Designing a minibinder against a DUF3243 family protein

The target is a DUF3243 family protein from Pontibacillus yanchengensis.

Target sequence: MGEHIKTVQHLLSKWNSDEGATDEELRSLENALLKTKEEVSETLAMRAENPTEWGISDEEIRDKVNEYMSYNGVYLPEPRIQQIVTYLARFRNDEEKLEQELKIEMSD

Starting binder sequence: SRRERVMRRVQRIFVLLVSLLIRIVELVEQGGISLEEAEEAFLEIAESAKNQLMRSITRHEPPETVRFFRRVLDEVEEILRAYRAR

Computed backbone of the complex, before any changes:
């Protein structure tokens, strides 16, 4: 997510201000929006082709579980740890939700 | 007229903004950008739609133009509400 989204934000902010936006600036905004949409669509397509390479890996999820156990002095047997990691993997693309669910699972 | 052509461009810009907003939500759901970045974009788009709605009323634009901007604002707010409920 790069330079084109920043152009969109700048021109939207200017358009919303008392300055307003010229016809040329509105054309630039439209072009920047098209470029940003292309970039986002390309990113989404890459993630669809390689779903396991994007988002938090099972190993990273396991590291989060281990950190929670260490910080809180909790011991869980390996089969239970694996169950939790498998469950949390459903949220690998939503780190905030994953952290919420981790806290819930570890509080049982 | 030139005013009509500019208004058509403005309407096209908002169609693109709503489309982009939907794609940004997909990226947040996949962990591609932060929640804060997405929310800032929502607020700026909603503010722009609100300003254009108020301008269309103040300038006595045709009812279909006023309805267009009201629909855009409603859709942005609906997307934001659904996003925050997750």
């Amino acid at each position: 997510m790069g330079e084109h989204i920043k152009t969109v934000q700048h021109l939207l902010s200017k358009w919303n201000s008392d300055e307003g936006a010229t016809d040329e600036e509105l054309r630039s905004l439209e072009n920047a929006l098209l470029k940003t949409k292309e970039e986002v669509s390309e990113t989404l397509a890459m993630r669809a082709e390689n779903p396991t390479e994007w988002g938090i890996s099972d190993e990273e999820i396991r590291d989060k579980v281990n950190e929670y156990m260490s910080y809180n002095g909790v011991y869980l047997p390996e089969p239970r740890i694996q169950q939790i990691v498998t469950y949390l993997a459903r949220f690998r693309n939503d780190e905030e939700k994953l952290e919420q669910e981790l806290k819930i699972e570890m509080s049982d | 007229s030139r005013r009509e052509r500019v208004m058509r461009r403005v309407q096209r810009i908002f169609v693109l903004l709503v489309s982009l907003l939907i794609r940004i939500v997909e990226l947040v759901e996949q962990g591609g950008i932060s929640l804060e970045e997405a929310e800032e974009a929502f607020l700026e788009i909603a503010e722009s739609a609100k300003n254009q709605l108020m301008r269309s009323i103040t300038r006595h634009e045709p009812p279909e133009t006023v309805r267009f901007f009201r629909r855009v604002l409603d859709e942005v707010e609906e997307i934001l509400r659904a996003y925050r409920a997750r």

All structures and binding effects described here come from computation and are not experimental findings.

Step 1. The starting design is the first parent, against which a variant is compared. Ile13→Leu changes a residue in the binder's first helix that rests against the target's Leu26, Leu29, Glu30 and Leu33. Under this substitution, predicted binding is far worse, and the parent stays. Leucine gains the target's Trp15 but loses Leu33, and the binder's Arg9 loses its salt bridge to Glu30. The two side chains are isomers that branch at different carbons, so this site seems to read shape as well as hydrophobicity.

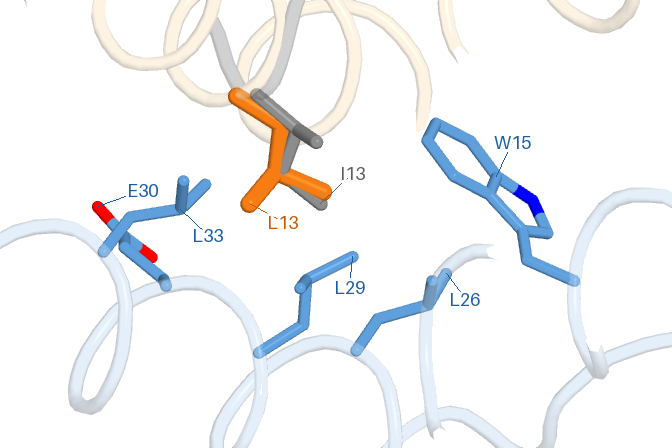
Ile13→Leu, with the old side chain in gray, the new one in orange and the target's Trp15, Leu26, Leu29, Glu30 and Leu33 in blue. Dashes in these pictures mark polar contacts in a single prediction; the discussion ignores those that don't recur across predictions.

Step 2. Leu27→Phe, near the end of the first helix, replaces a residue touching the target's Val40, Thr43 and Leu44. The variant is expected to bind about as well as the parent and is not kept. The ring retains those contacts and adds the target's Met1, suggesting room for a larger hydrophobic group but little reward for it.

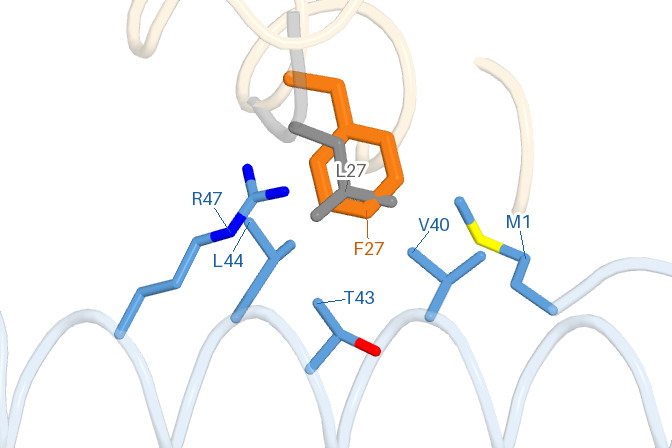
Leu27→Phe beside the target's Met1, Val40, Thr43 and Leu44.

Step 3. Leu20→Tyr alters a first-helix residue lying against the target's Thr36. It is likely a large setback and is dropped. The variant cannot be placed reliably on the target, so its contacts are unknown. A rigid ring with a hydroxyl may be hard to accommodate where leucine fits.

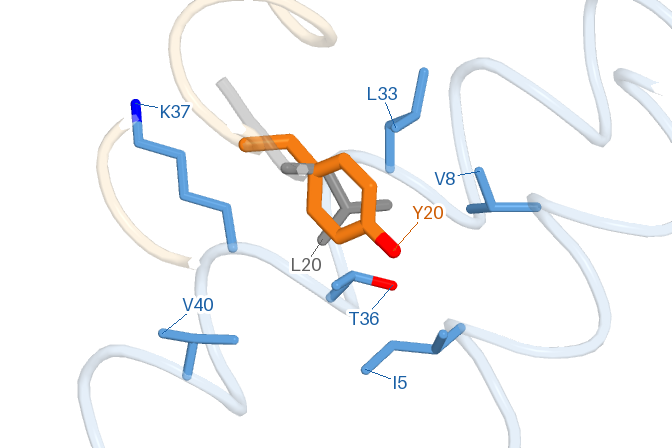
Leu20→Tyr among the target's Leu33, Thr36, Lys37 and Val40.

Step 4. Ile13→Phe returns to the binder residue nestled among the target's Leu26, Leu29, Glu30 and Leu33. Predicted affinity goes down sharply, and isoleucine stays. No dependable binding geometry emerges. Phenylalanine is amply hydrophobic, so its bulk and flat shape are the more plausible problem.

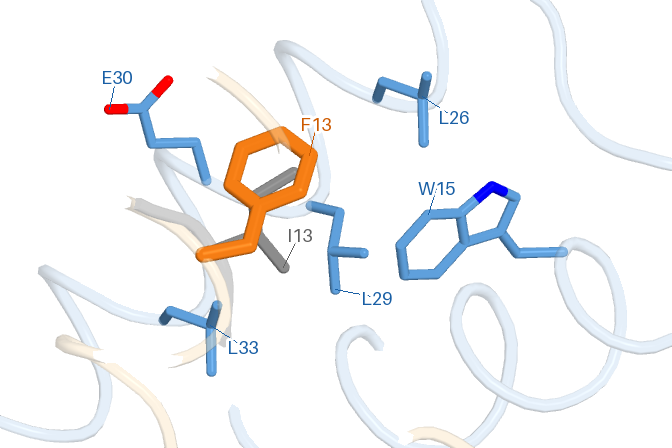
Ile13→Phe with the target's Trp15, Leu26, Leu29, Glu30 and Leu33.

Step 5. Val6→Tyr, Arg9→Asn and Ile13→Arg all fall in the first helix. Val6 grazes the target's Asp23 and Leu26, Arg9 lies along Leu26 and Arg27 while pairing with Glu30, and Ile13 fills the site just described. Under these substitutions, modelled binding is far worse, and none is kept. The complex becomes uncertain. Burying arginine's charge among leucines could be costly, though the three effects cannot be separated.

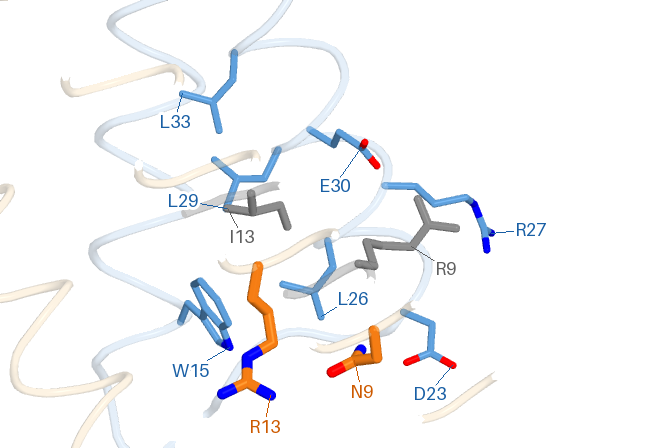
Ile13→Arg and Arg9→Asn, laid onto the parent's pose near the target's Leu26, Arg27, Glu30 and Leu33.

Step 6. Arg9→Trp comes with Gly32→Ala in a binder loop and Glu47→Tyr in the second helix. Arg9 meets the target's Leu26, Arg27 and Glu30, while Gly32 only brushes its Arg47 and Glu47 its Asn16. The variant is expected to fall far short of the parent and is set aside. Its placement is unresolved. Either new ring might crowd the interface, or the loop might need glycine's flexibility.

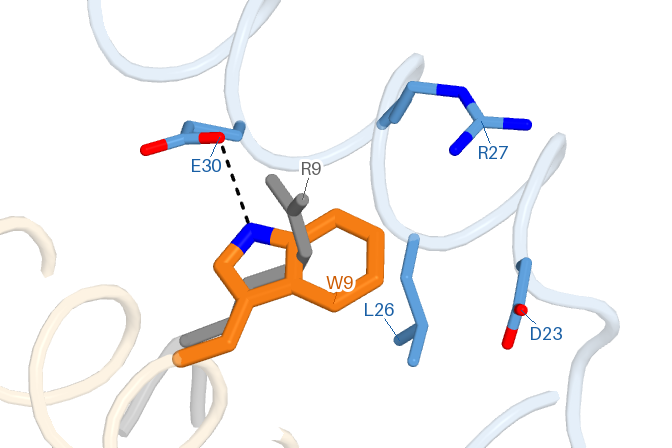
Arg9→Trp near the target's Asp23, Leu26, Arg27 and Glu30.

Step 7. Arg2→Leu, Ile13→Val and Ser48→Val replace, respectively, a salt bridge to the target's Asp23, the isoleucine in its leucine cluster and a second-helix hydrogen bond to its Asn16. The combination is likely a setback, and the parent stands. Leu2 makes no lasting contact, though the binder's Arg9 now pairs with Asp23. Val13 touches the target's Trp15, Leu29 and Glu30 but misses Leu26 and Leu33, while Val48 leans on Trp15 and Asn16 without a hydrogen bond. An underfilled site and lost polar bonds may both contribute.

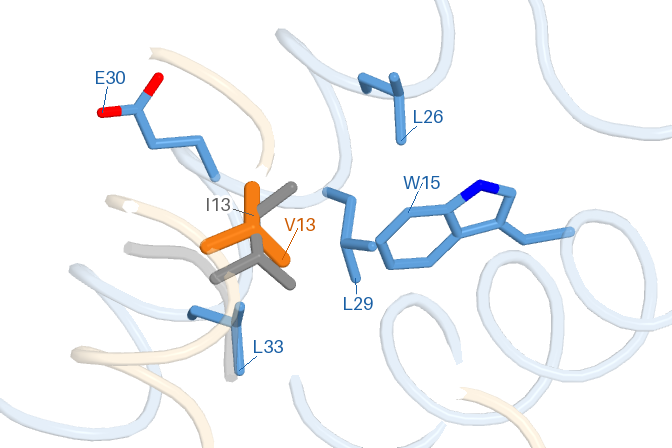
Ile13→Val with the target's Trp15, Leu26, Leu29, Glu30 and Leu33.

Step 8. Ser19→Gly and Leu20→Lys in the first helix join Glu44→Val in the second. Ser19 skims the target's Lys37, Leu20 touches Thr36, and Glu44 lightly meets Gln9 and Asn16. Predicted affinity falls steeply, so all are discarded. No trustworthy complex results. Glycine tends to weaken helices, and the new lysine would bring a positive charge near the target's Lys37; either could matter.

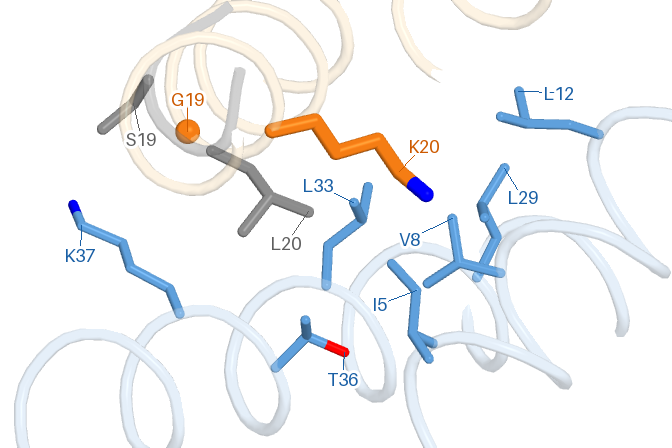
Leu20→Lys and Ser19→Gly, laid onto the parent's pose near the target's Leu33, Thr36 and Lys37.

Step 9. Leu17→Lys, Leu20→Met and Arg55→Glu are made together. In the first helix, Leu17 sits against the target's Leu12 and Leu33, and Leu20 against Thr36; in the second, Arg55 hydrogen bonds to the backbone of Trp15. Under this set, computed binding is much worse, and the parent is retained. The variant finds no convincing position. A charge between two target leucines is a natural suspect, but it is not tested alone.

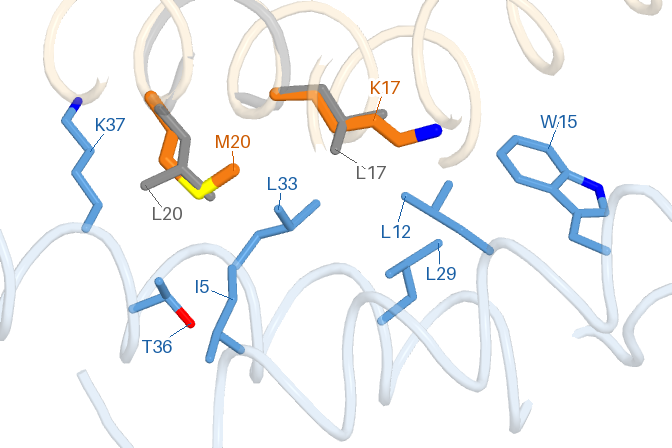
Leu20→Met and Leu17→Lys, laid onto the parent's pose near the target's Leu12, Leu33 and Thr36.

Step 10. Ile13→Tyr again changes the binder's contact with the target's Leu26, Leu29, Glu30 and Leu33. The variant is expected to bind far less well than the parent and is rejected. As with phenylalanine, the docking is uncertain, supporting the inference that this site suits isoleucine's compact branching better than a ring.

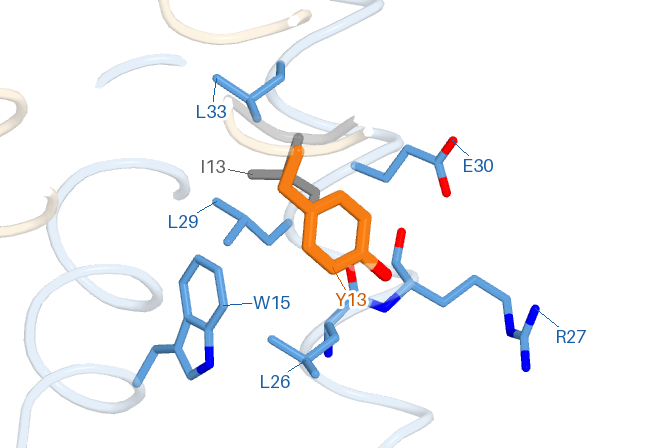
Ile13→Tyr with the target's Trp15, Leu26, Leu29, Glu30 and Leu33.

Step 11. Leu17→Tyr changes only the binder residue touching the target's Leu12 and Leu33. It is likely a setback and is not carried forward. Tyrosine keeps both partners and also reaches the target's Val8, so the contacts alone do not explain the loss. Its size or polar hydroxyl may suit this oily patch less well than leucine does.

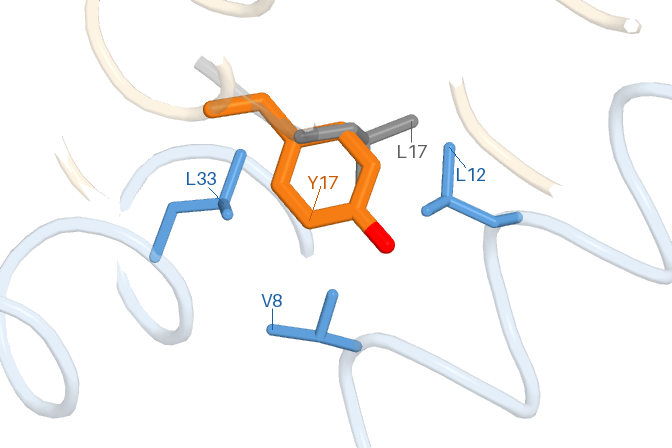
Leu17→Tyr beside the target's Val8, Leu12 and Leu33.

Step 12. Arg2→His, at the start of the first helix, replaces the salt-bridge partner of the target's Asp23. Predicted affinity holds roughly steady, and the parent remains. Histidine hydrogen bonds to the same aspartate, so a full positive charge appears unnecessary here.

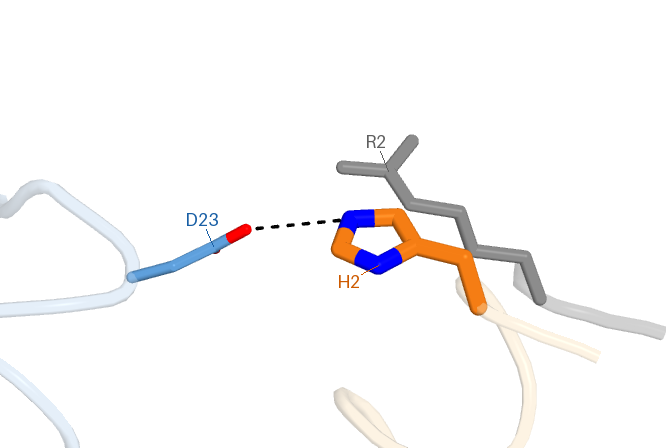
Arg2→His beside the target's Asp23.

Step 13. Phe14→Tyr and Val28→Leu in the first helix accompany Gln52→Glu in the second. Phe14 and Gln52 both rest on the target's Trp15, while Val28 has no regular target contact. Under these substitutions, binding is predicted to be far worse, and none survives. The bound arrangement is unclear. Adding a hydroxyl and a charge around the tryptophan may disturb its packing, although Leu28 could also affect the binder's own fold.

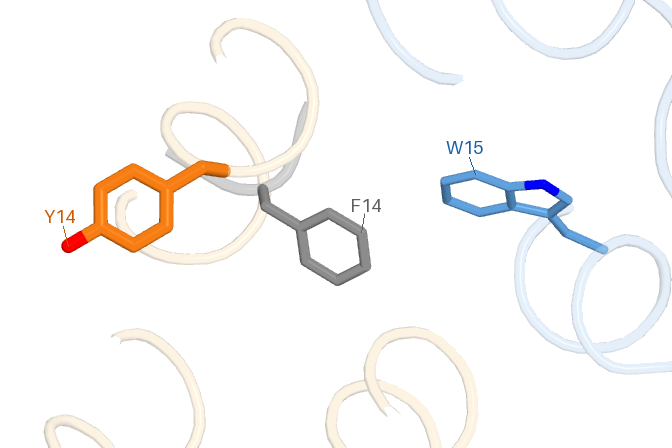
Phe14→Tyr, laid onto the parent's pose beside the target's Trp15.

Step 14. Ile13→Leu is combined with Gln30→Glu and Phe69→Tyr. Ile13 occupies the target's leucine cluster, Gln30 at the end of the first helix makes a backbone hydrogen bond with the target's Arg47, and Phe69 in the third helix has no persistent target contact. The variant is expected to trail the parent badly and is dropped. It has no well-defined placement. Leu13 alone is very unfavorable in step 1, so little can be learned about its companions.

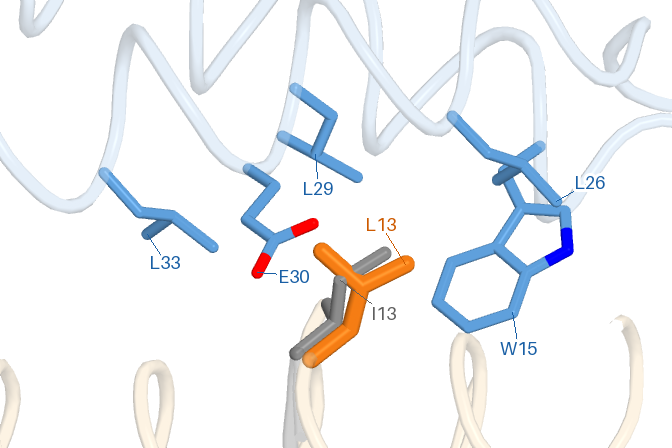
Ile13→Leu among the target's Trp15, Leu26, Leu29, Glu30 and Leu33.

Step 15. Glu26→Asp shortens a first-helix residue lying against the target's Leu44. It comes with Ile45→Asn and Arg55→Leu in the second helix, where Ile45 grazes the target's Leu12 and Arg55 bonds to the Trp15 backbone. The trio is likely a major setback, and the parent stays. With no reliable structure, the cause is open, though aspartate and asparagine both favor helices less than the residues they replace.

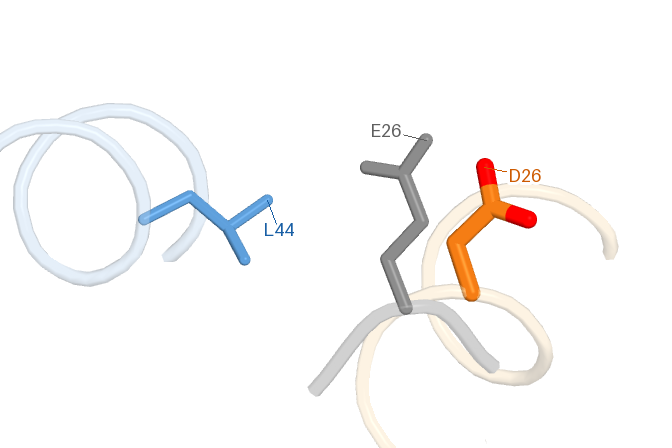
Glu26→Asp, laid onto the parent's pose beside the target's Leu44.

Step 16. Leu17→Phe, Ile24→Gln and Arg55→Ser alter the contact with the target's Leu12 and Leu33, a first-helix residue without a steady target partner, and the bond to the target's Trp15 backbone. Modelled affinity drops greatly, and the set is discarded. The binding mode is again uncertain. Trouble with a ring at binder position 17 would fit step 11, but the other substitutions may share the blame.

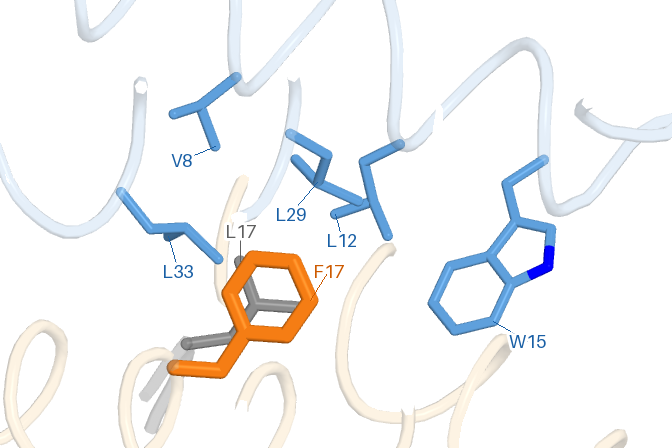
Leu17→Phe near the target's Val8, Leu12 and Leu33.

Step 17. Asn51→Arg changes a second-helix residue that only just reaches the target's Asn16. Under this substitution, predicted binding is far better, and the variant becomes the parent. Arg51 itself still only grazes Asn16, but the binder shifts on the target: its Ile24 now meets the target's Met1, its Ala41 meets Ile5, and its Glu44 hydrogen bonds to Gln9. Arginine's own contacts do not explain the gain, which may come from the new seating or from its greater tendency to form a helix.

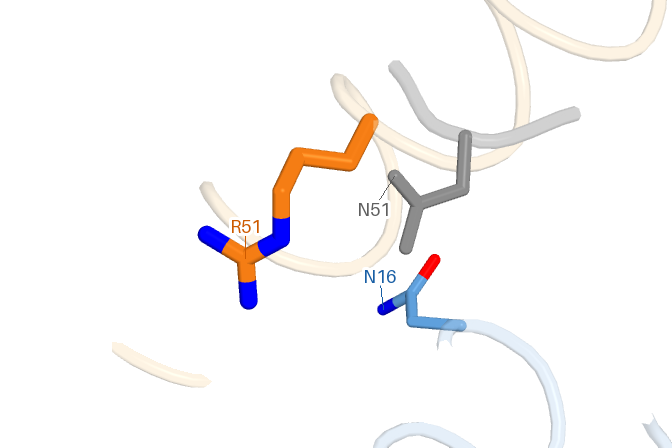
Asn51→Arg beside the target's Asn16, with the old binder laid onto the new pose.

Step 18. Arg9→Thr, Arg23→Glu and Glu37→Leu are added to the Arg51 parent. Arg9 touches the target's Leu26 and pairs with Glu30, but lies close to the like charge of Arg27. Arg23, in the first helix, rests on the target's Val40 and Leu44, and Glu37, in the second, has no stable partner. The variant is expected to surpass the parent, and all three are kept. Thr9 retains only Leu26, and Leu37 brushes the target's Ile5 and Gln9. Glu23 keeps both hydrophobic contacts, forms a salt bridge with the target's Lys37 and hydrogen bonds to Ser41. The contacts gained in step 17 disappear, while the binder's Leu20 reaches Val40, Ile33 reaches Met1, and Gln30 gains a hydrogen bond to Arg47. Better charge matching is a plausible reason, but no substitution is isolated.

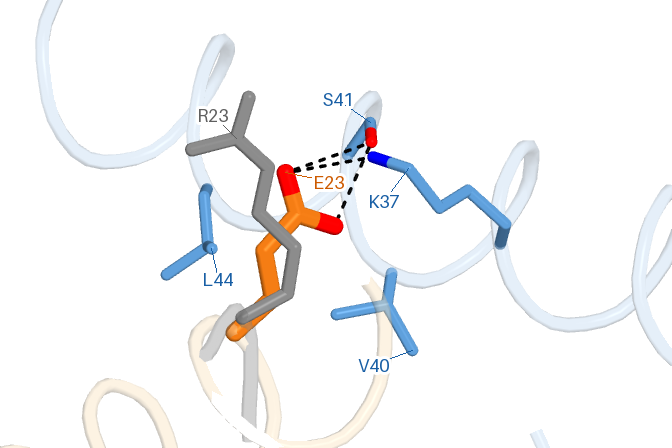
Arg23→Glu with the target's Lys37, Val40, Ser41 and Leu44.

The best design carries Arg9→Thr, Arg23→Glu, Glu37→Leu and Asn51→Arg. It is predicted to bind far better than the starting design, with a confidently modelled interface.

Final binder sequence: SRRERVMRTVQRIFVLLVSLLIEIVELVEQGGISLELAEEAFLEIAESAKRQLMRSITRHEPPETVRFFRRVLDEVEEILRAYRAR

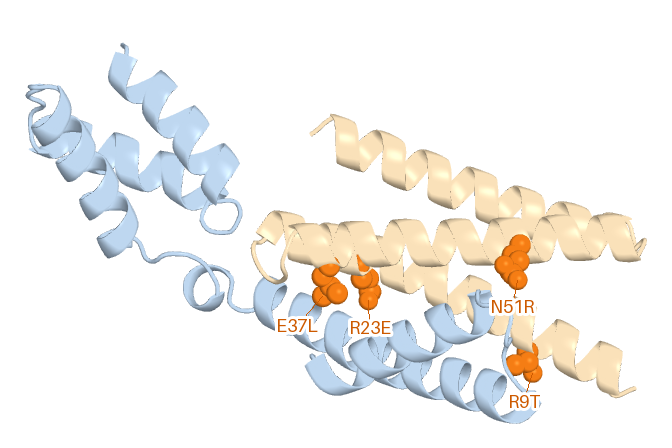
The final complex, with the target in pale blue, the binder in pale orange and the side chains that differ from the start as orange spheres.

The predictions favor a first helix with closely fitted aliphatic side chains at its center: Ile13 among the target's Leu26, Leu29 and Leu33, Leu17 against Leu12 and Leu33, and Leu20 against Thr36 and Val40. They disfavor tyrosine at all three positions, and even leucine at 13. Charges at these positions also look risky, though they appear only in combinations. The binder's Val10, Phe14 and Gln52 cover the target's Trp15, and its Leu16 lies against Leu33 and Leu34, but none is tested alone.

Toward the edges, the predictions accept leucine or phenylalanine at binder position 27 and arginine or histidine at 2. They favor arginine at 51, the clearest single gain, which in the final model bonds to the backbone of the target's Asn16 and forms a salt bridge with Asp18. As a group with Leu37, they also favor glutamate at 23 facing the target's Lys37 and a small neutral residue at 9 near its Arg27. Overall, the models favor preserving the hydrophobic fit and tuning the polar residues around it.